The starting design is an antibody Fv against archaeal A-type ATP synthase subunit F. Its VH loops lie across a helical surface of mixed acidic and hydrophobic character, while VL reaches a helix end and the neighbouring loops.

Target: MELAVVGNGEFVTGFRLAGIKKIFEVNNGELEPTVEKILEDREVGILVMHGDDLNGLPEMLRNTISESVEPTVVTLGGSGESSNLREKIKQSVGVDLWK

Starting design: VH: QITLKESGPTLVKPTQTLTLTCTFSGFSINDVLIRPSWIRQPPGKALEWLALIKYDGDKYNNPSLKSRLTVTKDTSKNQVVLTMTNMDPVDTATYYCARAIILRGLDYWGQGTLVTVSS VL: DIQMTQSPSSLSTSVGDRVTITCRASQGIRRRLAWYQQKPGKAPKLLIYEASRLQSGVASRFSGSGSGTDFTFTISSLQPEDVATYFCQQYFSSPSTFGQGTKLEIK

Folding the sequences together gives this model.
């Protein structure tokens, strides 16, 4: 199971530099189709996205994301950031992606 | 209120083409997560998944029937159409349309329509 | 195609008993498994999705567990209205496939 990241260039750059293979850089209008594709990707176990991107999605998609176990969708940044998520990611990939 | 309703003929002759329409209410079939689906069930037998269509027009058909099946949608009418060619008595079944949601299976079903294939 | 094998094919038991039905996938399907109840002359009704999540409006005596290839559906205390046929379905890979069903009756 792999980790995937979706977001704009600013959000994904650190993950890309840390060697995360499944990076999905998106612009306006691309987020919903891209998230749908990732949710069906059999290799993805964790999806990381910005809390503001999640909150901006239509309600049905937000509810589907919140219920997802495989992949587990976690947020970073914004008002919806998961507790201690940055530390868990740092431990998992071996570098601090936010410095 | 979410409803799904199948419509079409209930009796067809062998070799004829079956056309069934499903009309959806209470949600849009163009939602990125929604996969209008067709399922059939011969009397007293297991369910058989036939096909689905995605918001972008991508289609997935059961390979055992793929040359006989066509699924299309009409977004303006919020309808999905199943076409099945060269009907045979073994195709006698109740045909259901249903709503698949990614990661949730088939959460709403139509009442089904029995299609009998006989001379 | 992923085959779904259900066991048992039929089951007769008493009101109040615990009922267990199993479903085995021919290859790993993660948690992409649903359970349905179907009464005669009716469309199936979704009970459980993602192996263990209870659909809204479904009684809490119904539950599911498992991942990968082996899955279990349980009715903790059988009620008269639970007489039905139960099906599992994988939605991991196209074509989606169903188990052959388990007919549940009361003695």
């Amino acid at each position: 199971m792999e980790l995937a990241v979706v977001g704009n260039g600013e959000f994904v750059t650190g993950f890309r530099l840390a060697g995360i293979k499944k990076i999905f850089e998106v612009n306006n209008g691309e987020l919903e189709p891209t998230v749908e594709k990732i949710l069906e990707d059999r290799e993805v176990g964790i999806l990381v996205m910005h809390g503001d991107d999640l909150n901006g999605l239509p309600e049905m998609l937000r509810n589907t994301i919140s219920e997802s176990v495989e992949p587990t969708v976690v947020t970073l940044g914004g008002s919806g950031e998961s507790s201690n998520l940055r530390e868990k990611i740092k431990q998992s990939v071996g570098v601090d992606l936010w410095k | 209120q979410i409803t799904l309703k199948e419509s079409g003929p209930t009796l067809v002759k062998p070799t004829q083409t079956l056309t069934l329409t499903c009309t959806f209410s209470g949600f849009s079939i163009n939602d990125v997560l929604i996969r209008p689906s067709w399922i059939r069930q011969p009397p007293g037998k297991a369910l058989e998944w036939l096909a689905l269509i995605k918001y972008d027009g991508d289609k997935y058909n059961n390979p055992s029937l793929k040359s006989r099946l066509t699924v299309t949608k009409d977004t303006s009418k919020n309808q999905v159409v199943l076409t099945m060619t060269n009907m045979d008595p073994v195709d006698t079944a109740t045909y259901y349309c249903a709503r698949a949601i990614i990661l949730r299976g088939l959460d709403y079903w139509g009442q089904g329509t029995l299609v009998t294939v006989s001379s | 195609d992923i085959q779904m094998t259900q066991s048992p094919s039929s089951l007769s038991t008493s009101v109040g008993d615990r009922v267990t039905i199993t479903c085995r996938a021919s290859q790993g399907i993660r948690r992409r498994l649903a359970w349905y109840q179907q009464k005669p002359g009716k469309a199936p009704k979704l009970l459980i999705y993602e192996a263990s999540r209870l659909q809204s409006g479904v009684a809490s005596r119904f539950s599911g567990s498992g991942s990968g290839t082996d899955f279990t559906f349980t009715i903790s205390s059988l009620q008269p209205e639970d007489v039905a046929t139960y099906f599992c379905q994988q939605y991991f890979s196209s074509p989606s496939t169903f188990g052959q069903g388990t007919k549940l009756e009361i003695k």

Every structure and binding effect described here is computed, not measured. Numbering is sequential along each chain; binder residues carry VH or VL, and unprefixed residues are the target's. Each mutant is compared with the template, the best design so far.

VH Y60R/I102L changes a tyrosine with no stable contact and an isoleucine resting on L39 and E40. The modelled complex seems more tightly bound, and this mutant becomes the template. The arginine forms a salt bridge with E40 and the leucine adds E36, although VL R30 loses some contacts. Either added charge pairing or better packing could explain the gain.

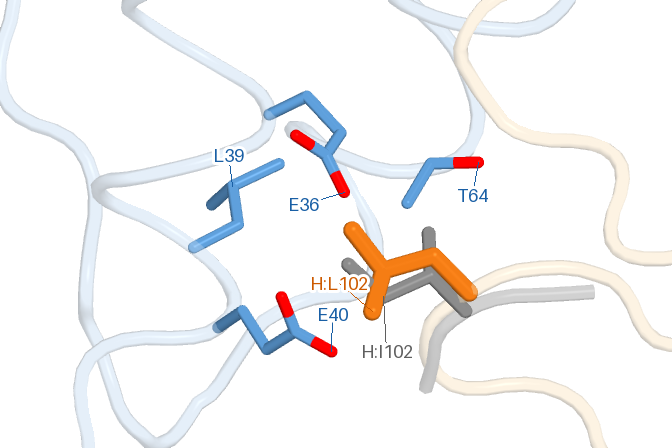
VH I102L beside E36, L39, E40 and T64, with the old side chain gray, the new one orange and target residues blue. Only one of the repeated predictions is pictured each time, with dashes for its possible hydrogen bonds; only those that persist from model to model count as bonds in the text.

VH A100G with VL Y49L replaces a noncontacting alanine and a framework tyrosine hydrogen-bonded to E67. The prediction is better, and both changes carry forward. Neither new residue holds the target, but VH L33, I34 and Y55 gain contacts with T64, M60 and E36, respectively, as CDR-H3 sheds some packing. Glycine may let the loops settle differently.

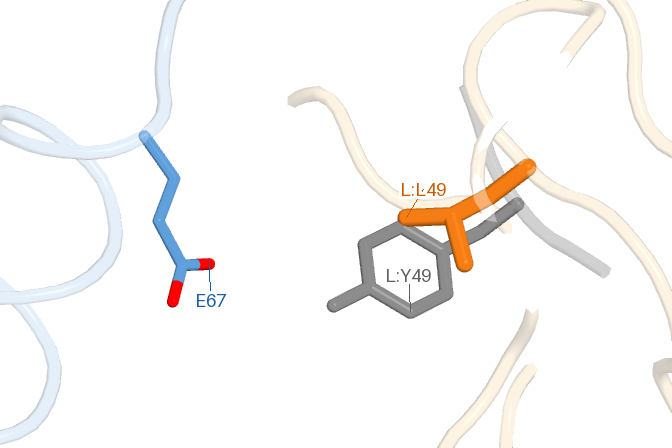
VL Y49L beside E67.

VH I34W/K54H with VL F92E alters residues that respectively touch M60, pair with E36 and E40, and lie against R42. Predicted binding is far weaker, and the template stands. No reliable pose emerges, so contacts cannot explain the result; lost positive charge and tryptophan's bulk are plausible causes.

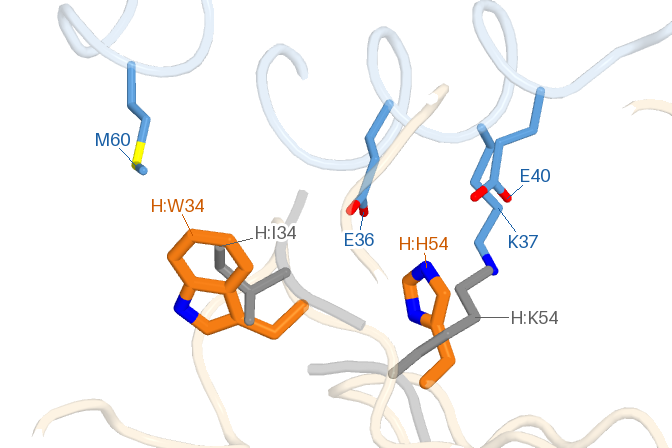
VH I34W/K54H with E36, K37, E40 and M60.

VH L33V/D58E with VL L49Y shortens a leucine lying on M60, L61 and T64 and changes two noncontacting residues. Computed affinity improves, making this the template. The valine keeps M60 and L61, the glutamate stays free, and the restored tyrosine regains its hydrogen bond to E67. VH D31 and L102 gain packing, while VL R53 loses its salt bridge to E67. The tyrosine or a closer fit around valine may be responsible.

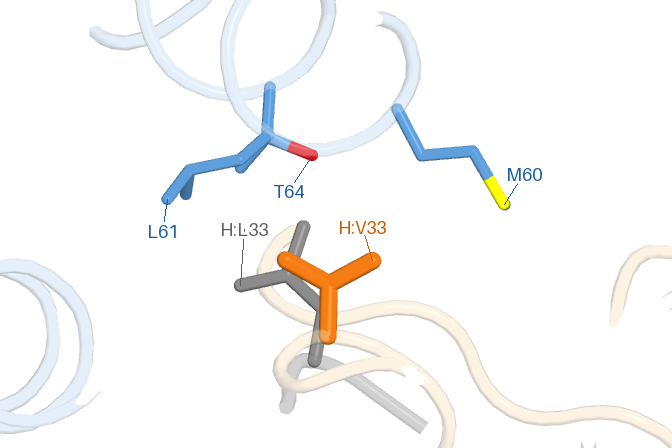
VH L33V beside M60, L61 and T64.

VH I34F/Y55W enlarges an isoleucine on M60 and a tyrosine grazing P33 and E36. The modelled complex seems just as tightly bound, so the template is kept. Phenylalanine retains M60, and tryptophan meets P33 and hydrogen-bonds to E36. Contacts lost by VH D31 and L103 may offset these additions.

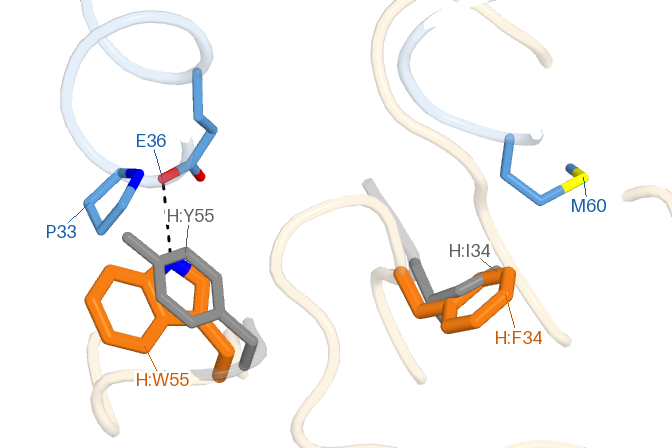
VH I34F/Y55W with P33, E36 and M60.

VH R60Q with VL S93F replaces an arginine paired with E40 and a serine just brushing R42. The prediction shows little difference, and neither change is retained. The salt bridge disappears while phenylalanine settles against R42. Either that bridge contributes little or the new packing compensates.

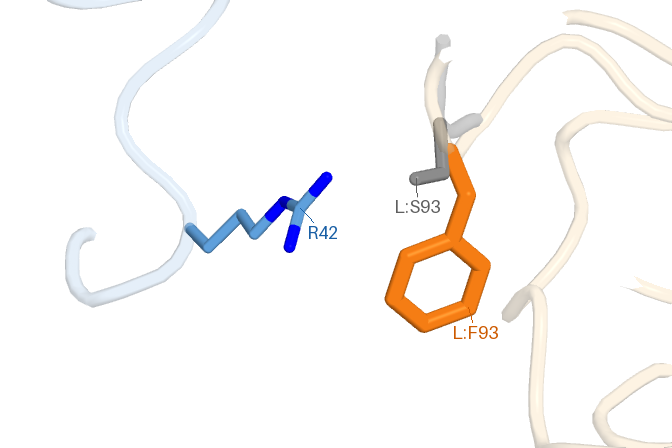
VL S93F beside R42.

VH V33L/L102I reverts the valine on M60 and L61 and the leucine spanning E36, L39, E40 and T64. Binding is predicted to be weaker. VH L33 touches the same residues as the valine, but VH I102 gives up E36 and T64. Branching next to the backbone may suit that CDR-H3 site poorly, though the two changes are not separated.

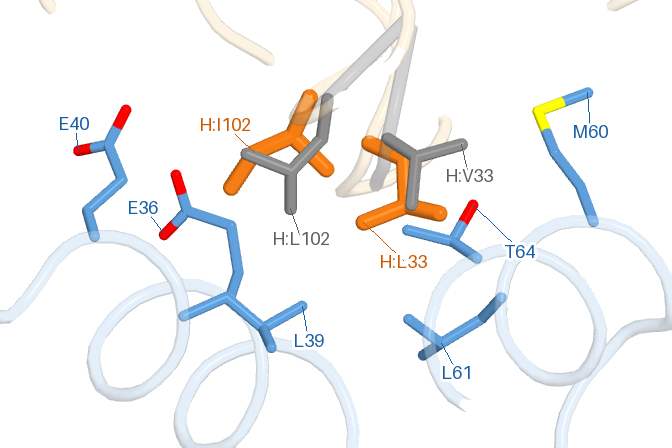
VH V33L/L102I among E36, L39, E40, M60, L61 and T64.

VH V32R/R104H changes a valine touching E36 and L61 and an arginine paired with E67. Computed affinity declines from the template's. The new arginine bridges to E32 and E36 and touches P33 but leaves L61, while histidine scarcely reaches E67. The added salt bridges apparently fail to make up for what is lost.

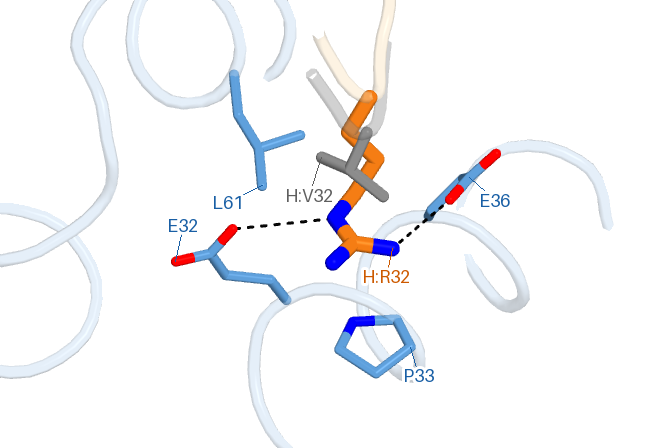
VH V32R with E32, P33, E36 and L61.

VH G57D with VL R53F changes a noncontacting glycine and an arginine that lies along E67 and hydrogen-bonds to its backbone. The modelled complex seems about as tight, and the template stays. Aspartate finds no partner, and phenylalanine keeps only the packing, suggesting that this hydrogen bond is dispensable.

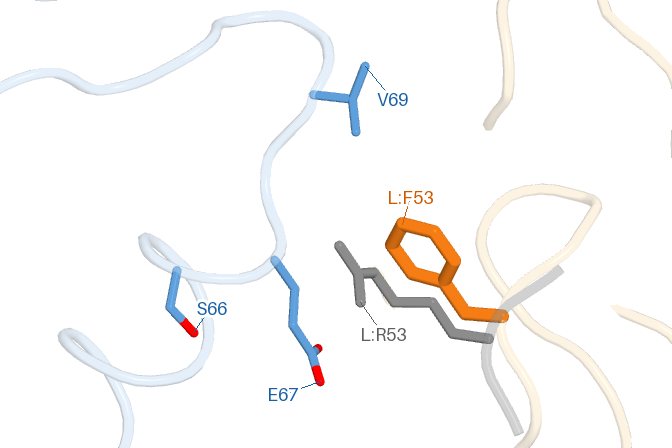
VL R53F near S66, E67 and V69.

VH D31T/V33M/L102V alters the aspartate on M60, the valine on M60 and L61, and the leucine reaching E36, L39, E40 and T64. The prediction is worse. Threonine loses contact, methionine shifts to L61 and T64, and VH V102 retains only E40. Thinner coverage of M60 and the valine's short reach could both contribute.

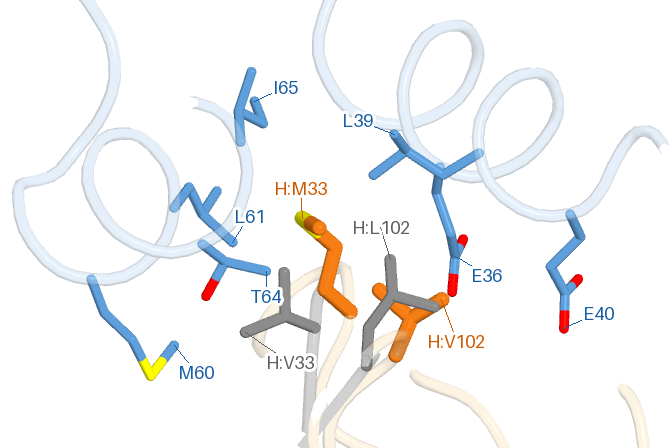
VH V33M/L102V among E36, L39, E40, M60, L61, T64 and I65.

VH K54N with VL F92W replaces the lysine bridging E36 and E40 and the phenylalanine against R42. Expected binding is weaker. Asparagine only skims E36, whereas tryptophan preserves both the packing and a backbone hydrogen bond to R42. The missing charge between the two glutamates is the likelier cause.

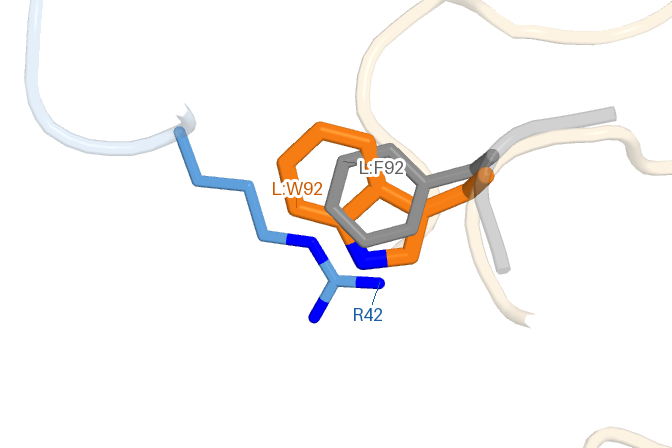
VL F92W beside R42.

VH L102Q with VL F92W pairs the same change at the R42 contact with replacement of the leucine on E36, L39, E40 and T64. Computed affinity stays level with the template, which is retained. Tryptophan behaves as before, further implicating VH K54N in the preceding decline. Glutamine lies against E36 and L39 and hydrogen-bonds to the E36 backbone. Like leucine, it is unbranched at the beta carbon, so shape may matter more here than hydrophobicity.

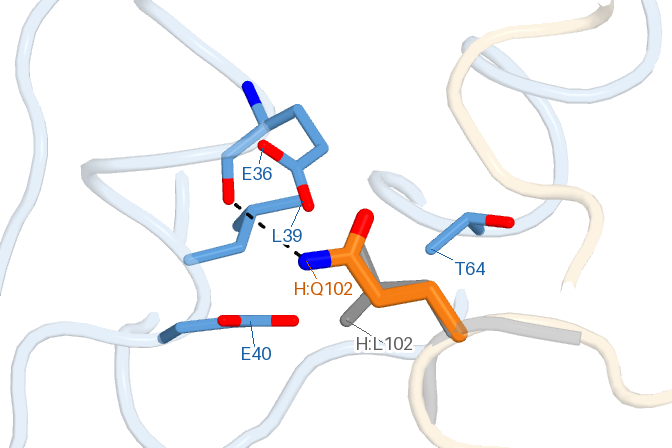
VH L102Q with E36, L39, E40 and T64.

VL R30K/R53G/F92V changes an arginine engaging R42 and E70, another on E67, and the phenylalanine on R42. The modelled complex seems no tighter or looser, leaving the template in place. Lysine keeps both partners without the E70 salt bridge, glycine loses E67, and valine still touches R42. New backbone hydrogen bonds from VL G28 and VL R31 may cushion the losses.

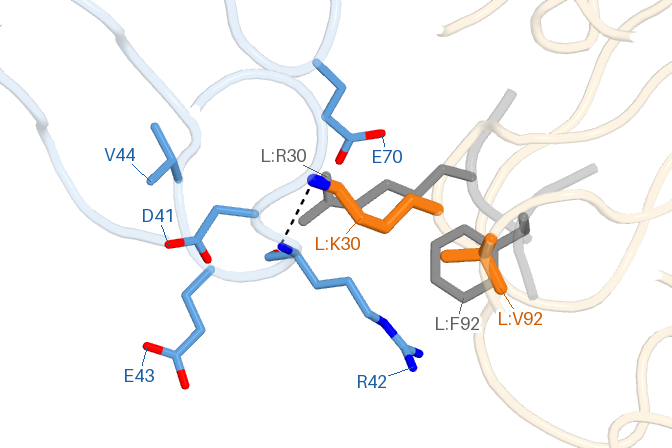
VL R30K/F92V near D41, R42, E43, V44 and E70.

VH R104G with VL F92E removes the arginine paired with E67 and the ring lying on R42. The prediction is essentially unchanged, as is the template. Glycine makes no stable contact, while glutamate forms a salt bridge with R42. One ion pair may substitute for the other, or neither may matter much.

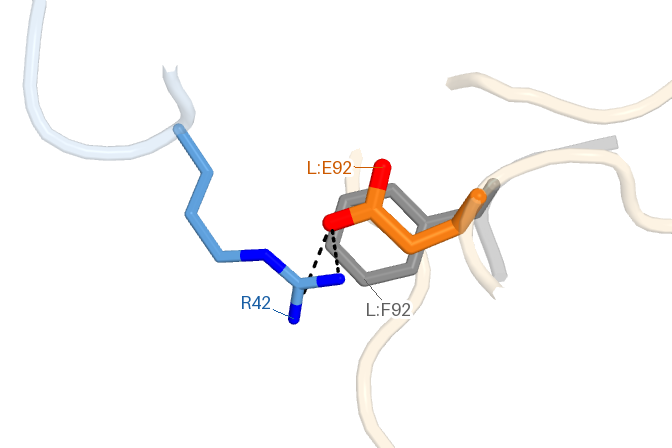
VL F92E beside R42.

VL R53K/F92Y makes conservative changes to the residues on E67 and R42. Predicted binding is about the same, and the mutant is set aside. Lysine touches E67 without the backbone hydrogen bond, and tyrosine reproduces the phenylalanine's contacts. Both positions appear permissive.

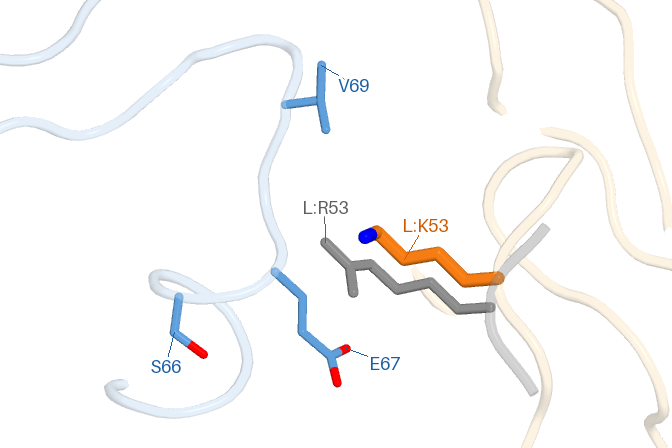
VL R53K near S66, E67 and V69.

VH R35L with VL R31P replaces one arginine bridging E36 and E40 and another resting on V69. Computed affinity falls far below the template's. Neither new residue keeps a contact, and the pose shifts. Losing a charged anchor is a likely cause, though proline may also distort CDR-L1.

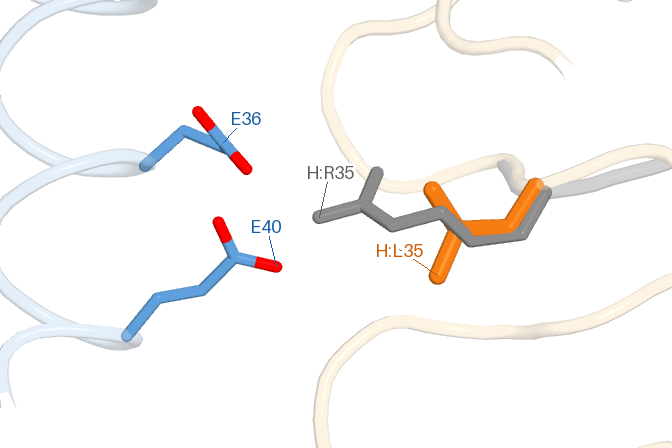
VH R35L beside E36 and E40.

VH V32L/R104Y changes the valine on E36 and L61 and the arginine paired with E67. The modelled complex seems more loosely bound. Leucine trades L61 for E32, and tyrosine lies against T64 and E67 without a salt bridge. Since glycine was tolerated in place of VH R104, losing L61 may be the larger cost, although no mutant isolates it.

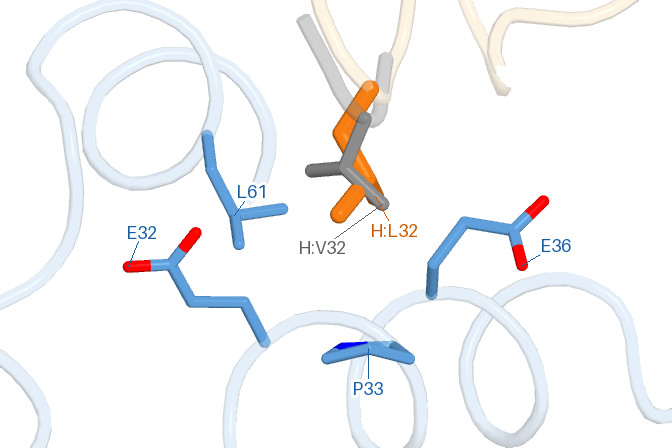
VH V32L with E32, P33, E36 and L61.

The best design is the template established by the fourth mutant, predicted to bind far better than the start and with a confidently modelled interface. It carries VH L33V/D58E/Y60R/A100G/I102L, with VL back at its starting sequence.

Final design: VH: QITLKESGPTLVKPTQTLTLTCTFSGFSINDVVIRPSWIRQPPGKALEWLALIKYDGEKRNNPSLKSRLTVTKDTSKNQVVLTMTNMDPVDTATYYCARGILLRGLDYWGQGTLVTVSS VL: DIQMTQSPSSLSTSVGDRVTITCRASQGIRRRLAWYQQKPGKAPKLLIYEASRLQSGVASRFSGSGSGTDFTFTISSLQPEDVATYFCQQYFSSPSTFGQGTKLEIK

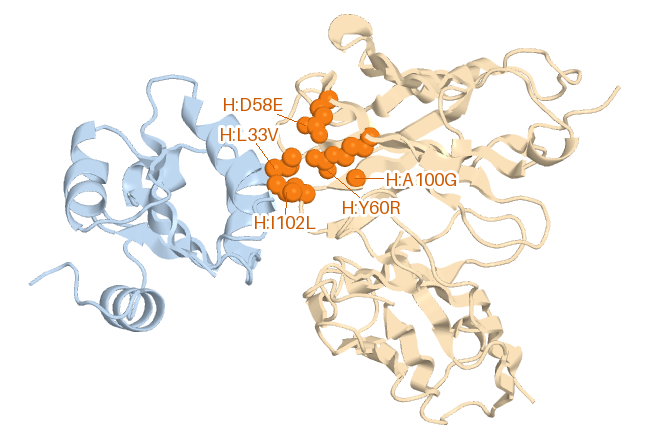
The final complex, with the target pale blue, the binder pale orange and side chains that differ from the start as orange spheres.

The predictions favor a binder that meets E36 and E40 with positive charge, chiefly from VH R35 and VH K54; the bridge from VH R60 appears replaceable. Beside them, compact valines at VH 32 and 33 suit the M60 and L61 patch. VH 102 favors leucine and tolerates glutamine, both long enough to reach E36 and L39. VH G100 and the hydrogen bond from VL Y49 to E67 each accompany a predicted gain, though neither is tested alone. VL 53 and 92 accept varied side chains, and extra aromatic contacts bring no evident benefit. The changes to avoid, all judged in combination with others, are removing the charge at VH 35 or 54, enlarging VH 32 or 33, placing a beta-branched residue at VH 102, and possibly introducing tryptophan at VH 34 or proline at VL 31.